The target is the ribonuclease P protein component from Chloroflexota.

Target sequence: MSPIRIKKENRLRKTKEFSLVYSKGDSWVNELLVLKAMPNGIQGVTRFGFSVGKRAGNAVVRNTIKRRTREAVRHIPIVDGWDLVFIAKSRANKAKYNQLLSSVHNLLEKASLLNTGTTSQE

Starting nanobody, numbered sequentially along the chain: QVQLVESGGGLVQAGDSLTLSCAASGRTFSRPVMGWFRQHPGKEREFVASIYIKWDTPYYADSVKGRFTISRDDVKNMVYLQMNSLKPEDTAVYYCAANTKRYDYNDPEAYDYWGQGTQVTVSS

Folding the sequences together gives this model.
């Protein structure tokens, strides 16, 4: 599986963008993560947001989980034109990186958002 | 199973408008991506426009943006392509397609159902 880079234009930044995904997006869940996602209307651009539940730990722990989840997403090819928010559940604080990577892949597969036919450079 | 039938093609002059229709039968519009592709003589099919039915979210190829509009009518199970300001370069066979398994919007290989195509010819 070829890694992709998450550039600045591939990040959800505005509160309105997050709120729209939370209110209108579809959801998929597994043991470690929740994925919420919807199409964004922006040709060729997929954007990512990362959130961690308060019960997952203190600020240091939550930021570590968020960083590791972002890193896992970089290794998985994802379809263009979507806004995705990954929400780490409390169990994610005890997961090893490979478990987190498998959890991200599982959610994208369940959501039909894997881009298995195209591995392009940015 | 989805069945797709295009209509509305024909011969028009540059600058004219034309509306293509795609009648979908069998499956409902829930979750599918519906798209329009076109094929110029001797070339592969290229993306024109698509719409995520659930979210009513359209995408357009750069070559048609601002001139073409994709829309739908859930009651009639129809998808439309309004083509304005037509150019000779728009001459092609236009295909309606459905992607029911993946959320790719512009890759023809991701679409699993196709109509028979309708010819659009734009004379200069």
């Amino acid at each position: 599986m070829s890694p992709i880079r998450i550039k600045k234009e591939n990040r959800l930044r505005k509160t309105k963008e997050f709120s729209l995904v939370y209110s209108k997006g579809d959801s998929w869940v597994n043991e470690l993560l929740v994925l919420k996602a919807m199409p964004n209307g922006i040709q060729g651009v997929t954007r990512f947001g990362f959130s961690v539940g308060k019960r997952a730990g203190n600020a240091v722990v939550r930021n570590t989980i968020k960083r590791r989840t972002r890193e896992a997403v970089r290794h998985i090819p994802i379809v263009d034109g979507w806004d995705l928010v990954f929400i780490a559940k409390s169990r994610a604080n005890k997961a090893k990186y490979n478990q987190l990577l498998s959890s991200v892949h599982n959610l994208l597969e369940k959501a039909s958002l894997l881009n298995t036919g195209t591995t392009s450079q940015e | 199973q989805v069945q797709l039938v295009e209509s509305g093609g024909g011969l028009v002059q540059a600058g004219d408008s034309l509306t293509l229709s795609c009648a979908a039968s069998g499956r409902t519009f829930s979750r599918p991506v519906m798209g329009w592709f076109r094929q110029h003589p001797g070339k592969e099919r290229e993306f024109v426009a698509s719409i995520y039915i659930k979210w009513d979210t359209p995408y357009y190829a750069d070559s048609v943006k601002g001139r073409f509009t994709i829309s739908r009518d859930d009651v009639k199970n129809m998808v439309y392509l309004q083509m304005n300001s037509l150019k000779p370069e728009d001459t092609a066979v236009y295909y309606c397609a459905a992607n029911t398994k993946r959320y790719d919007y512009n890759d023809p290989e991701a679409y699993d159902y196709w109509g028979q195509g309708t010819q659009v010819t734009v004379s200069s």

All structures and binding effects described here are computed, not measured.

## Mutant 1: Asp107→Arg

Asp107, in the binder's CDR3, has no lasting contact with the target. With Asp107→Arg, the modelled interaction gets stronger. The arginine only grazes target Asn115, and binder Tyr103 stops packing against target Ser112, so the contacts do not explain the gain. This mutant becomes the working design.

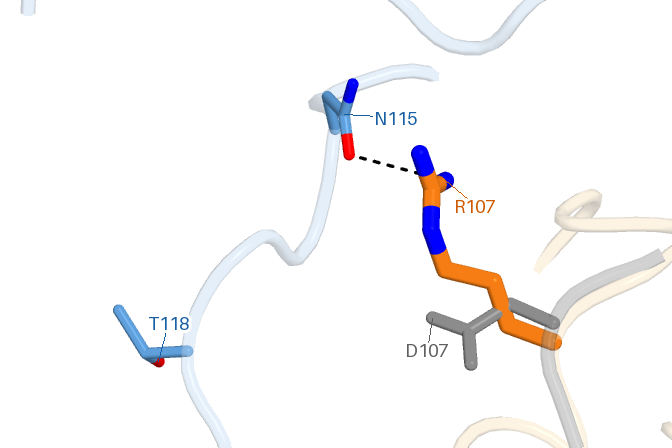
Asp107→Arg near target Asn115 and Thr118, with the old side chain in gray, the new one in orange and target residues in blue. Dashes in these pictures mark polar contacts in a single prediction; some don't hold up in repeat predictions, and the text doesn't count them.

## Mutant 2: Lys54→Leu

Lys54→Leu replaces a CDR2 lysine that forms a salt bridge with target Asp26. Predicted affinity is far lower. Leucine makes only glancing contact with the aspartate and cannot pair with its charge, which probably accounts for the loss. Lys54 stays.

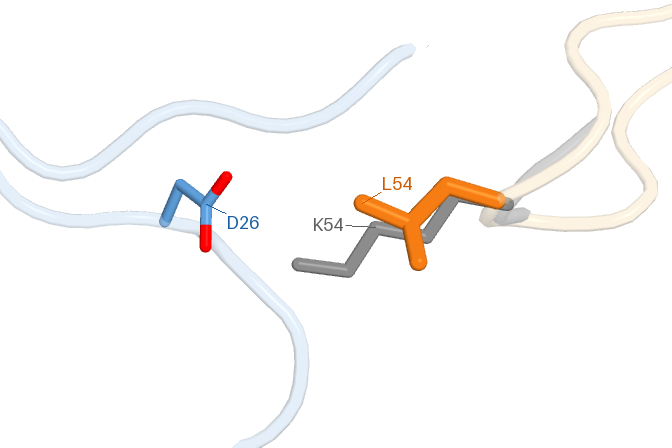
Lys54→Leu beside target Asp26.

## Mutant 3: Arg31→Tyr

Arg31, in CDR1, lies against the same target Asp26 and also forms a salt bridge with it. The Arg31→Tyr mutant ranks about level with the working design. Tyr31 makes no persistent contact, but binder Arg102 now pairs with the aspartate and may compensate. Binder Tyr103 also moves from target Trp82 to Val79. The edit is not kept.

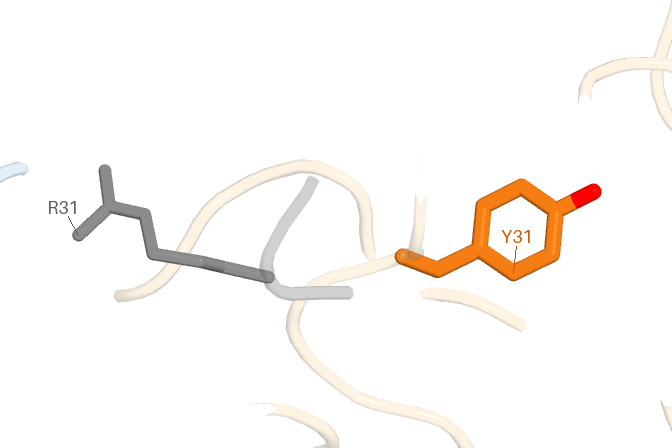
Arg31→Tyr, with the old binder laid onto the new pose and no target residue near enough to draw.

## Mutant 4: Tyr59→Asn

Tyr59 of CDR2 rests against target Pro39, Gly41, Ile42, Gln43 and Gly81, and hydrogen-bonds to the backbone of Asn40, Gly41 and Gly81. Tyr59→Asn is predicted to diminish binding. The asparagine merely brushes target Gln43, the binder shifts, and its Tyr105 loses a hydrogen bond to the backbone of target Gly44. Glycines leave a loop's backbone accessible to a flat ring, and asparagine is probably too small to cover this surface. Tyr59 is retained.

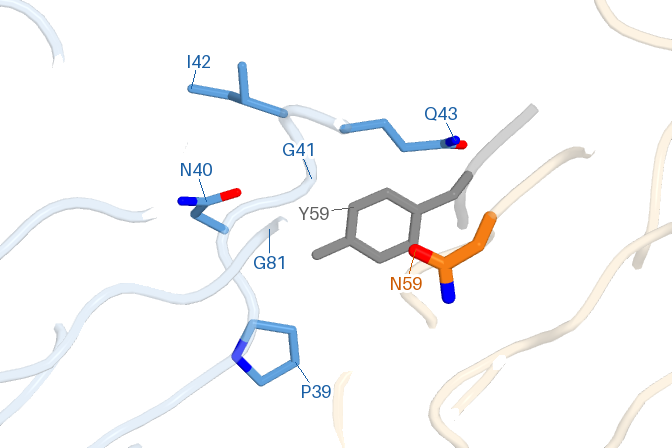
Tyr59→Asn among target residues Pro39 to Gln43 and Gly81.

## Mutant 5: Thr57→Val/Asp104→Tyr/Glu109→Asp

This mutant combines Thr57→Val/Asp104→Tyr/Glu109→Asp. In CDR2, Thr57 sits against target Pro39. In CDR3, Asp104 skims target Val79 and Asn115, while Glu109 has no stable partner on the target. Together the edits are predicted to stabilize the complex, and all three enter the working design.

Val57 contacts both Pro39 and Asn40 of the target, and Asp109 meets target Thr119. Tyr104 packs against target Val79 and Asn115 and hydrogen-bonds to the backbone of Leu114 and Thr116. Elsewhere, binder Trp55 gains packing with target Lys24, and binder Tyr105 a hydrogen bond to target Asp80. Added packing and hydrogen bonding plausibly explain the gain, but no single edit can be credited.

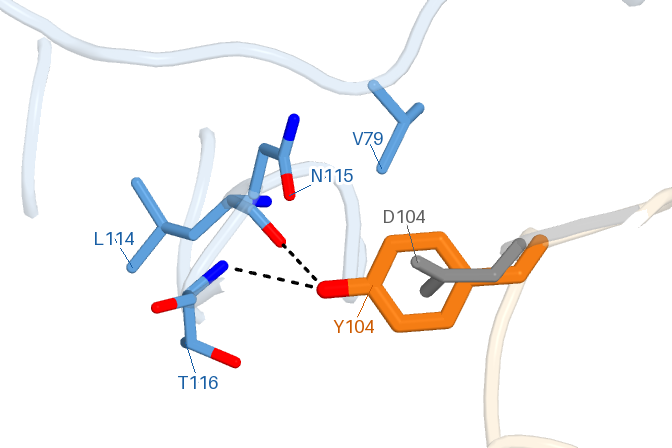
Asp104→Tyr with target Val79, Leu114, Asn115 and Thr116.

## Mutant 6: Tyr52→Arg

Tyr52, in CDR2, packs against target Pro39 and Trp82 and hydrogen-bonds to the latter. With Tyr52→Arg, the design ranks far lower. The binder can no longer be placed reliably, so its new contacts are unknown. A likely reason is that the proline and tryptophan rings suit an aromatic partner better than a flexible, charged one. The edit is dropped.

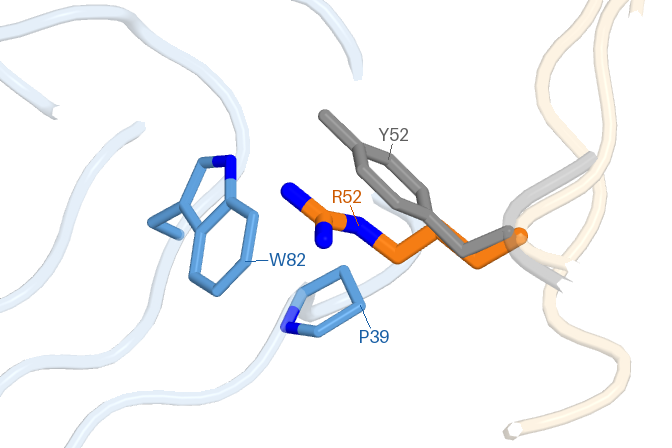
Tyr52→Arg laid onto the earlier design's pose, beside target Pro39 and Trp82.

## Mutant 7: Tyr105→Asp

Tyr105→Asp alters a CDR3 residue that lies against target Gln43 and Asp80 and hydrogen-bonds to Asp80 and the Gly44 backbone. The modelled interaction gets weaker. Asp105 holds no lasting contact and the binder shifts, costing its Tyr59 the packing with target Pro39 and Gly81 and the bond to Asn40. Aspartate probably lacks the necessary reach, and target Asp80 may also repel it. The working design keeps Tyr105.

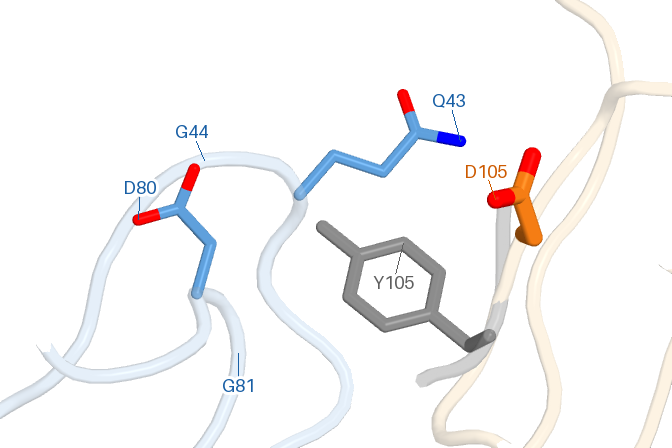
Tyr105→Asp with target Gln43, Gly44, Asp80 and Gly81.

## Mutant 8: Tyr103→Ala

Tyr103 of CDR3 contacts target Trp82, Ala111, Ser112 and Leu113. Tyr103→Ala, which trims the side chain to a methyl group, is predicted to boost binding and is carried forward.

Ala103 nestles against target Val79, and binder Asp109 loses its contact with target Thr119. In the resulting model, binder Arg102 lies against target Trp28, Trp82 and Leu113 and hydrogen-bonds to the Ala111 backbone, covering much of the tyrosine's former site. Removing the ring may therefore let the loop fit better. A residue with many contacts is not necessarily the best one for its position.

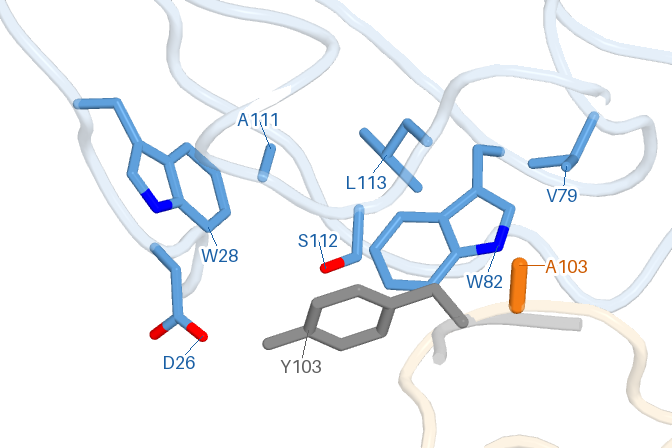
Tyr103→Ala amid target residues including Val79, Trp82, Ala111, Ser112 and Leu113.

## Mutant 9: Tyr52→Arg/Pro58→Phe/Tyr59→Thr

The edits Tyr52→Arg/Pro58→Phe/Tyr59→Thr all fall in CDR2. Tyr52 rests on target Pro39 and Trp82, Pro58 grazes target Gly41, and Tyr59 engages target Pro39 to Gln43 and Gly81. Predicted affinity is much lower, and no dependable binding arrangement emerges. Tyr52→Arg is very damaging alone and could suffice to explain this, so the effects of the other edits cannot be separated. None is kept.

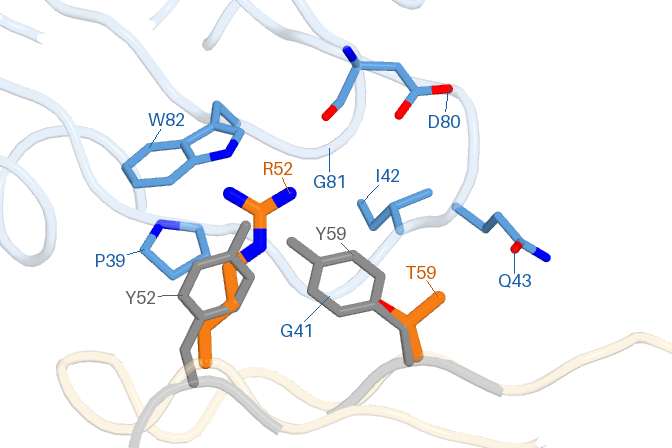
Tyr52→Arg/Tyr59→Thr laid onto the earlier design's pose, near target residues including Pro39, Gly41, Gly81 and Trp82.

## Mutant 10: Tyr59→Ser

Tyr59→Ser keeps a hydroxyl group but removes the ring that lies on target Pro39, Gly41, Ile42, Gln43 and Gly81. The modelled interaction gets much weaker. Serine scarcely reaches target Gly41, the tyrosine's bonds to the target backbone vanish, and binder Tyr105 loses its bond to target Asp80. As with asparagine, a small polar group seems unable to replace a ring that both packs and holds a hydroxyl out to the backbone. Tyr59 stays.

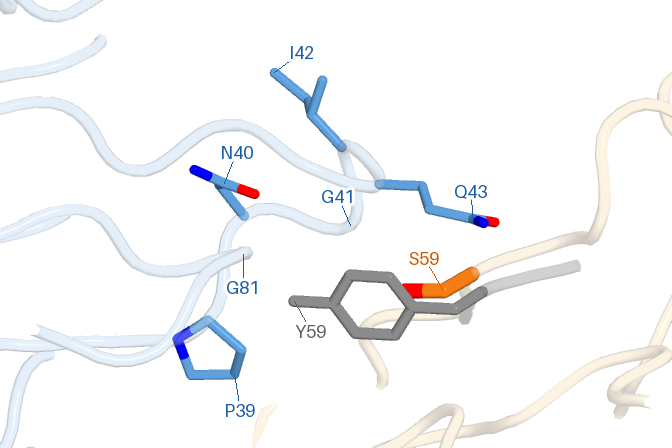
Tyr59→Ser with target Pro39 to Gln43 and Gly81.

## Mutant 11: Lys101→Asn

In the working design, Lys101 of CDR3 makes no consistent contact with the target. Lys101→Asn leaves predicted affinity essentially unchanged. The asparagine only brushes target Ser112, suggesting that neither side chain contributes much. The edit is not adopted.

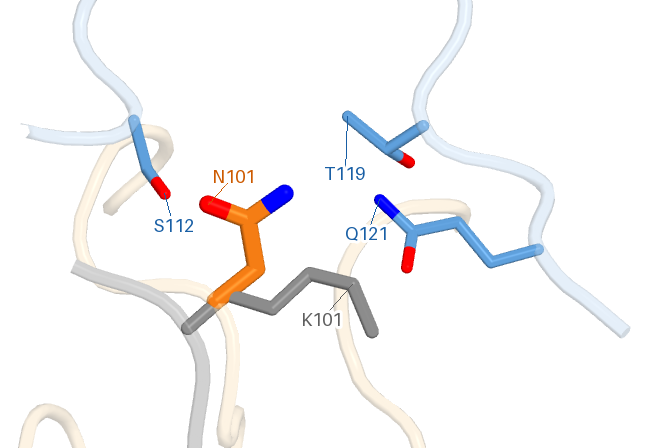
Lys101→Asn near target Ser112, Thr119 and Gln121.

## Mutant 12: Val57→Ile/Tyr105→Phe/Asn106→Lys

Binder Val57 touches target Pro39 and Asn40. In CDR3, Tyr105 engages target Gln43, Gly44 and Asp80, and its neighbor Asn106 hydrogen-bonds to target Gln43. Val57→Ile/Tyr105→Phe/Asn106→Lys is predicted to destabilize the complex greatly and is set aside.

Ile57 keeps only target Pro39, Phe105 keeps only target Gln43, and Lys106 hardly meets that glutamine. Packing is also lost between binder Trp55 and target Lys24, and between binder Tyr59 and target Gly81. The missing hydrogen bonds from positions 105 and 106 are a plausible cause, although the combination isolates no edit.

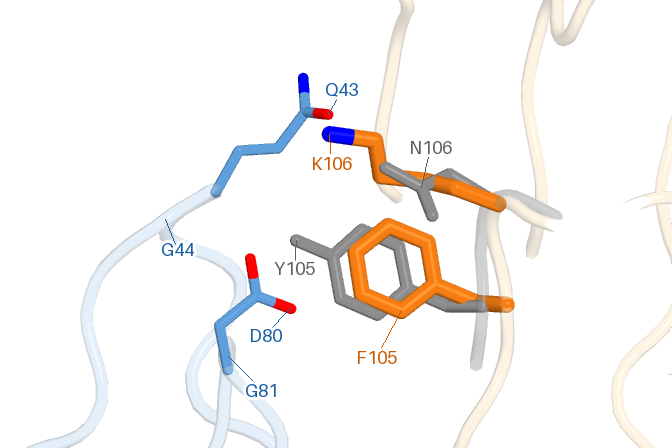
Tyr105→Phe/Asn106→Lys with target Gln43, Gly44, Asp80 and Gly81.

## Mutant 13: Val57→Pro/Tyr105→Ser/Arg107→Ala

Val57→Pro/Tyr105→Ser/Arg107→Ala changes the valine on target Pro39 and Asn40, the tyrosine at target Gln43, Gly44 and Asp80, and an arginine that skims target Asn115 and Thr118. The mutant ranks far lower, with a placement too uncertain for contacts to be read. Loss of Tyr105 may contribute, and proline may distort CDR2, but the causes cannot be untangled. The working design is unchanged.

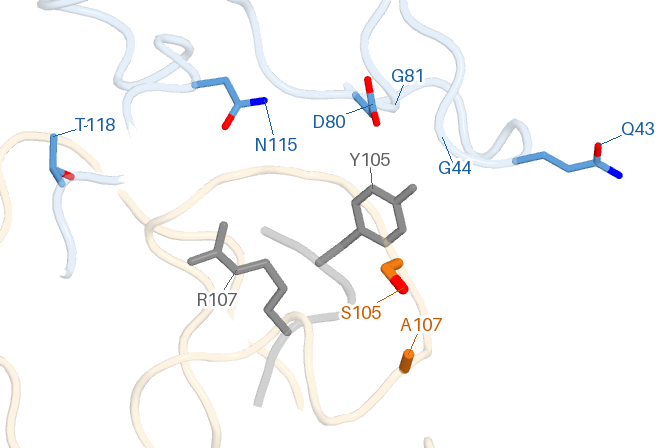
Tyr105→Ser/Arg107→Ala laid onto the earlier design's pose, with target Gln43, Gly44, Asp80, Gly81, Asn115 and Thr118.

## Mutant 14: Tyr52→Trp

Tyr52→Trp enlarges the CDR2 ring that rests on target Pro39 and Trp82. The modelled interaction is about as strong as before. Tryptophan keeps both partners. Binder Ala103 gains packing and a backbone hydrogen bond with target Trp82, and binder Arg31 bonds to the backbone of target Ala111, while binder Tyr59 loses target Gln43. Set beside the arginine result, this suggests that aromatic character matters more here than exact size. Tyr52 is retained.

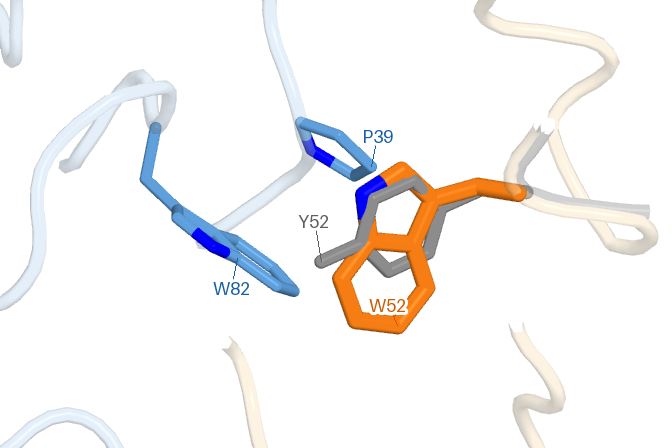
Tyr52→Trp against target Pro39 and Trp82.

## Mutant 15: Tyr105→Leu

Tyr105→Leu replaces the ring that packs against target Gln43 and Asp80 and bonds to Gly44 and Asp80. The edit is predicted to diminish binding sharply and is not kept. Leucine finds no stable contact. Binder Tyr59 also loses packing with target Pro39 and Gly81, and the binder's framework residue Tyr60 loses its backbone hydrogen bond to target Gln43. Since both leucine and aspartate disturb Tyr59, tyrosine at position 105 probably helps seat CDR2 as well as making its own contacts.

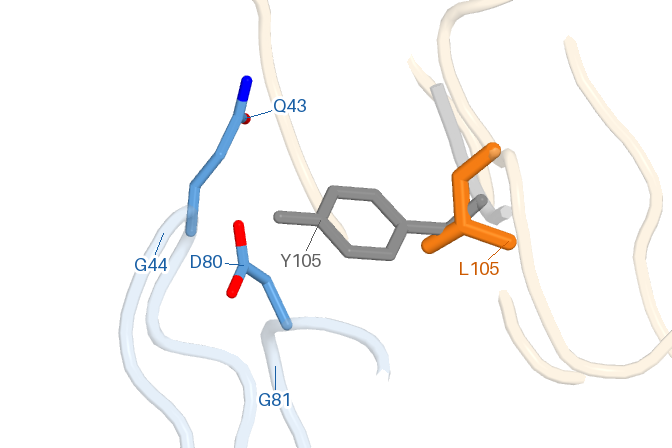
Tyr105→Leu with target Gln43, Gly44, Asp80 and Gly81.

## The resulting design

The best design is mutant 8, which carries Thr57→Val/Tyr103→Ala/Asp104→Tyr/Asp107→Arg/Glu109→Asp. It ranks far higher than the starting nanobody, and its interface is predicted with confidence.

Final sequence: QVQLVESGGGLVQAGDSLTLSCAASGRTFSRPVMGWFRQHPGKEREFVASIYIKWDVPYYADSVKGRFTISRDDVKNMVYLQMNSLKPEDTAVYYCAANTKRAYYNRPDAYDYWGQGTQVTVSS

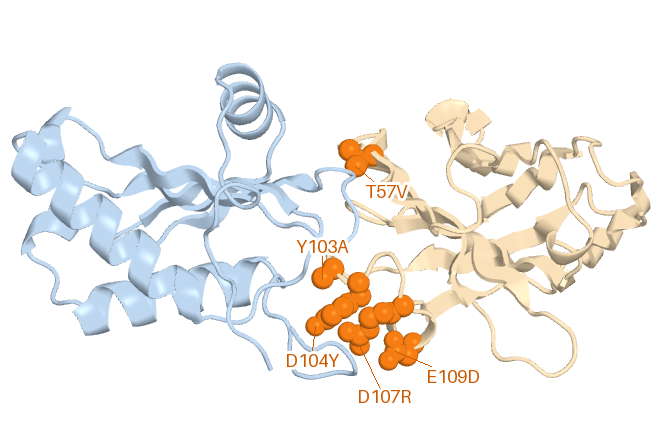
The final complex, with the target in pale blue, the binder in pale orange and side chains that differ from the start as orange spheres.

The predictions favor tyrosines at binder positions 59 and 105, where they pack and hydrogen-bond along the target loops around Gly41 and Asp80. They also favor an aromatic residue, tyrosine or tryptophan, at position 52 against target Pro39 and Trp82, and a lysine at 54 to pair with target Asp26. Binder Trp55 spans both of these patches, although no mutant tests it.

In CDR3, alanine is preferred to tyrosine at 103, and arginine to aspartate at 107. Binder Val57, Tyr104 and Asp109 are supported only as a set, while positions 31 and 101 tolerate the replacements tried. The changes to avoid, on these predictions, are arginine at 52, leucine in place of the charge at 54, and smaller, nonaromatic side chains at 59 or 105.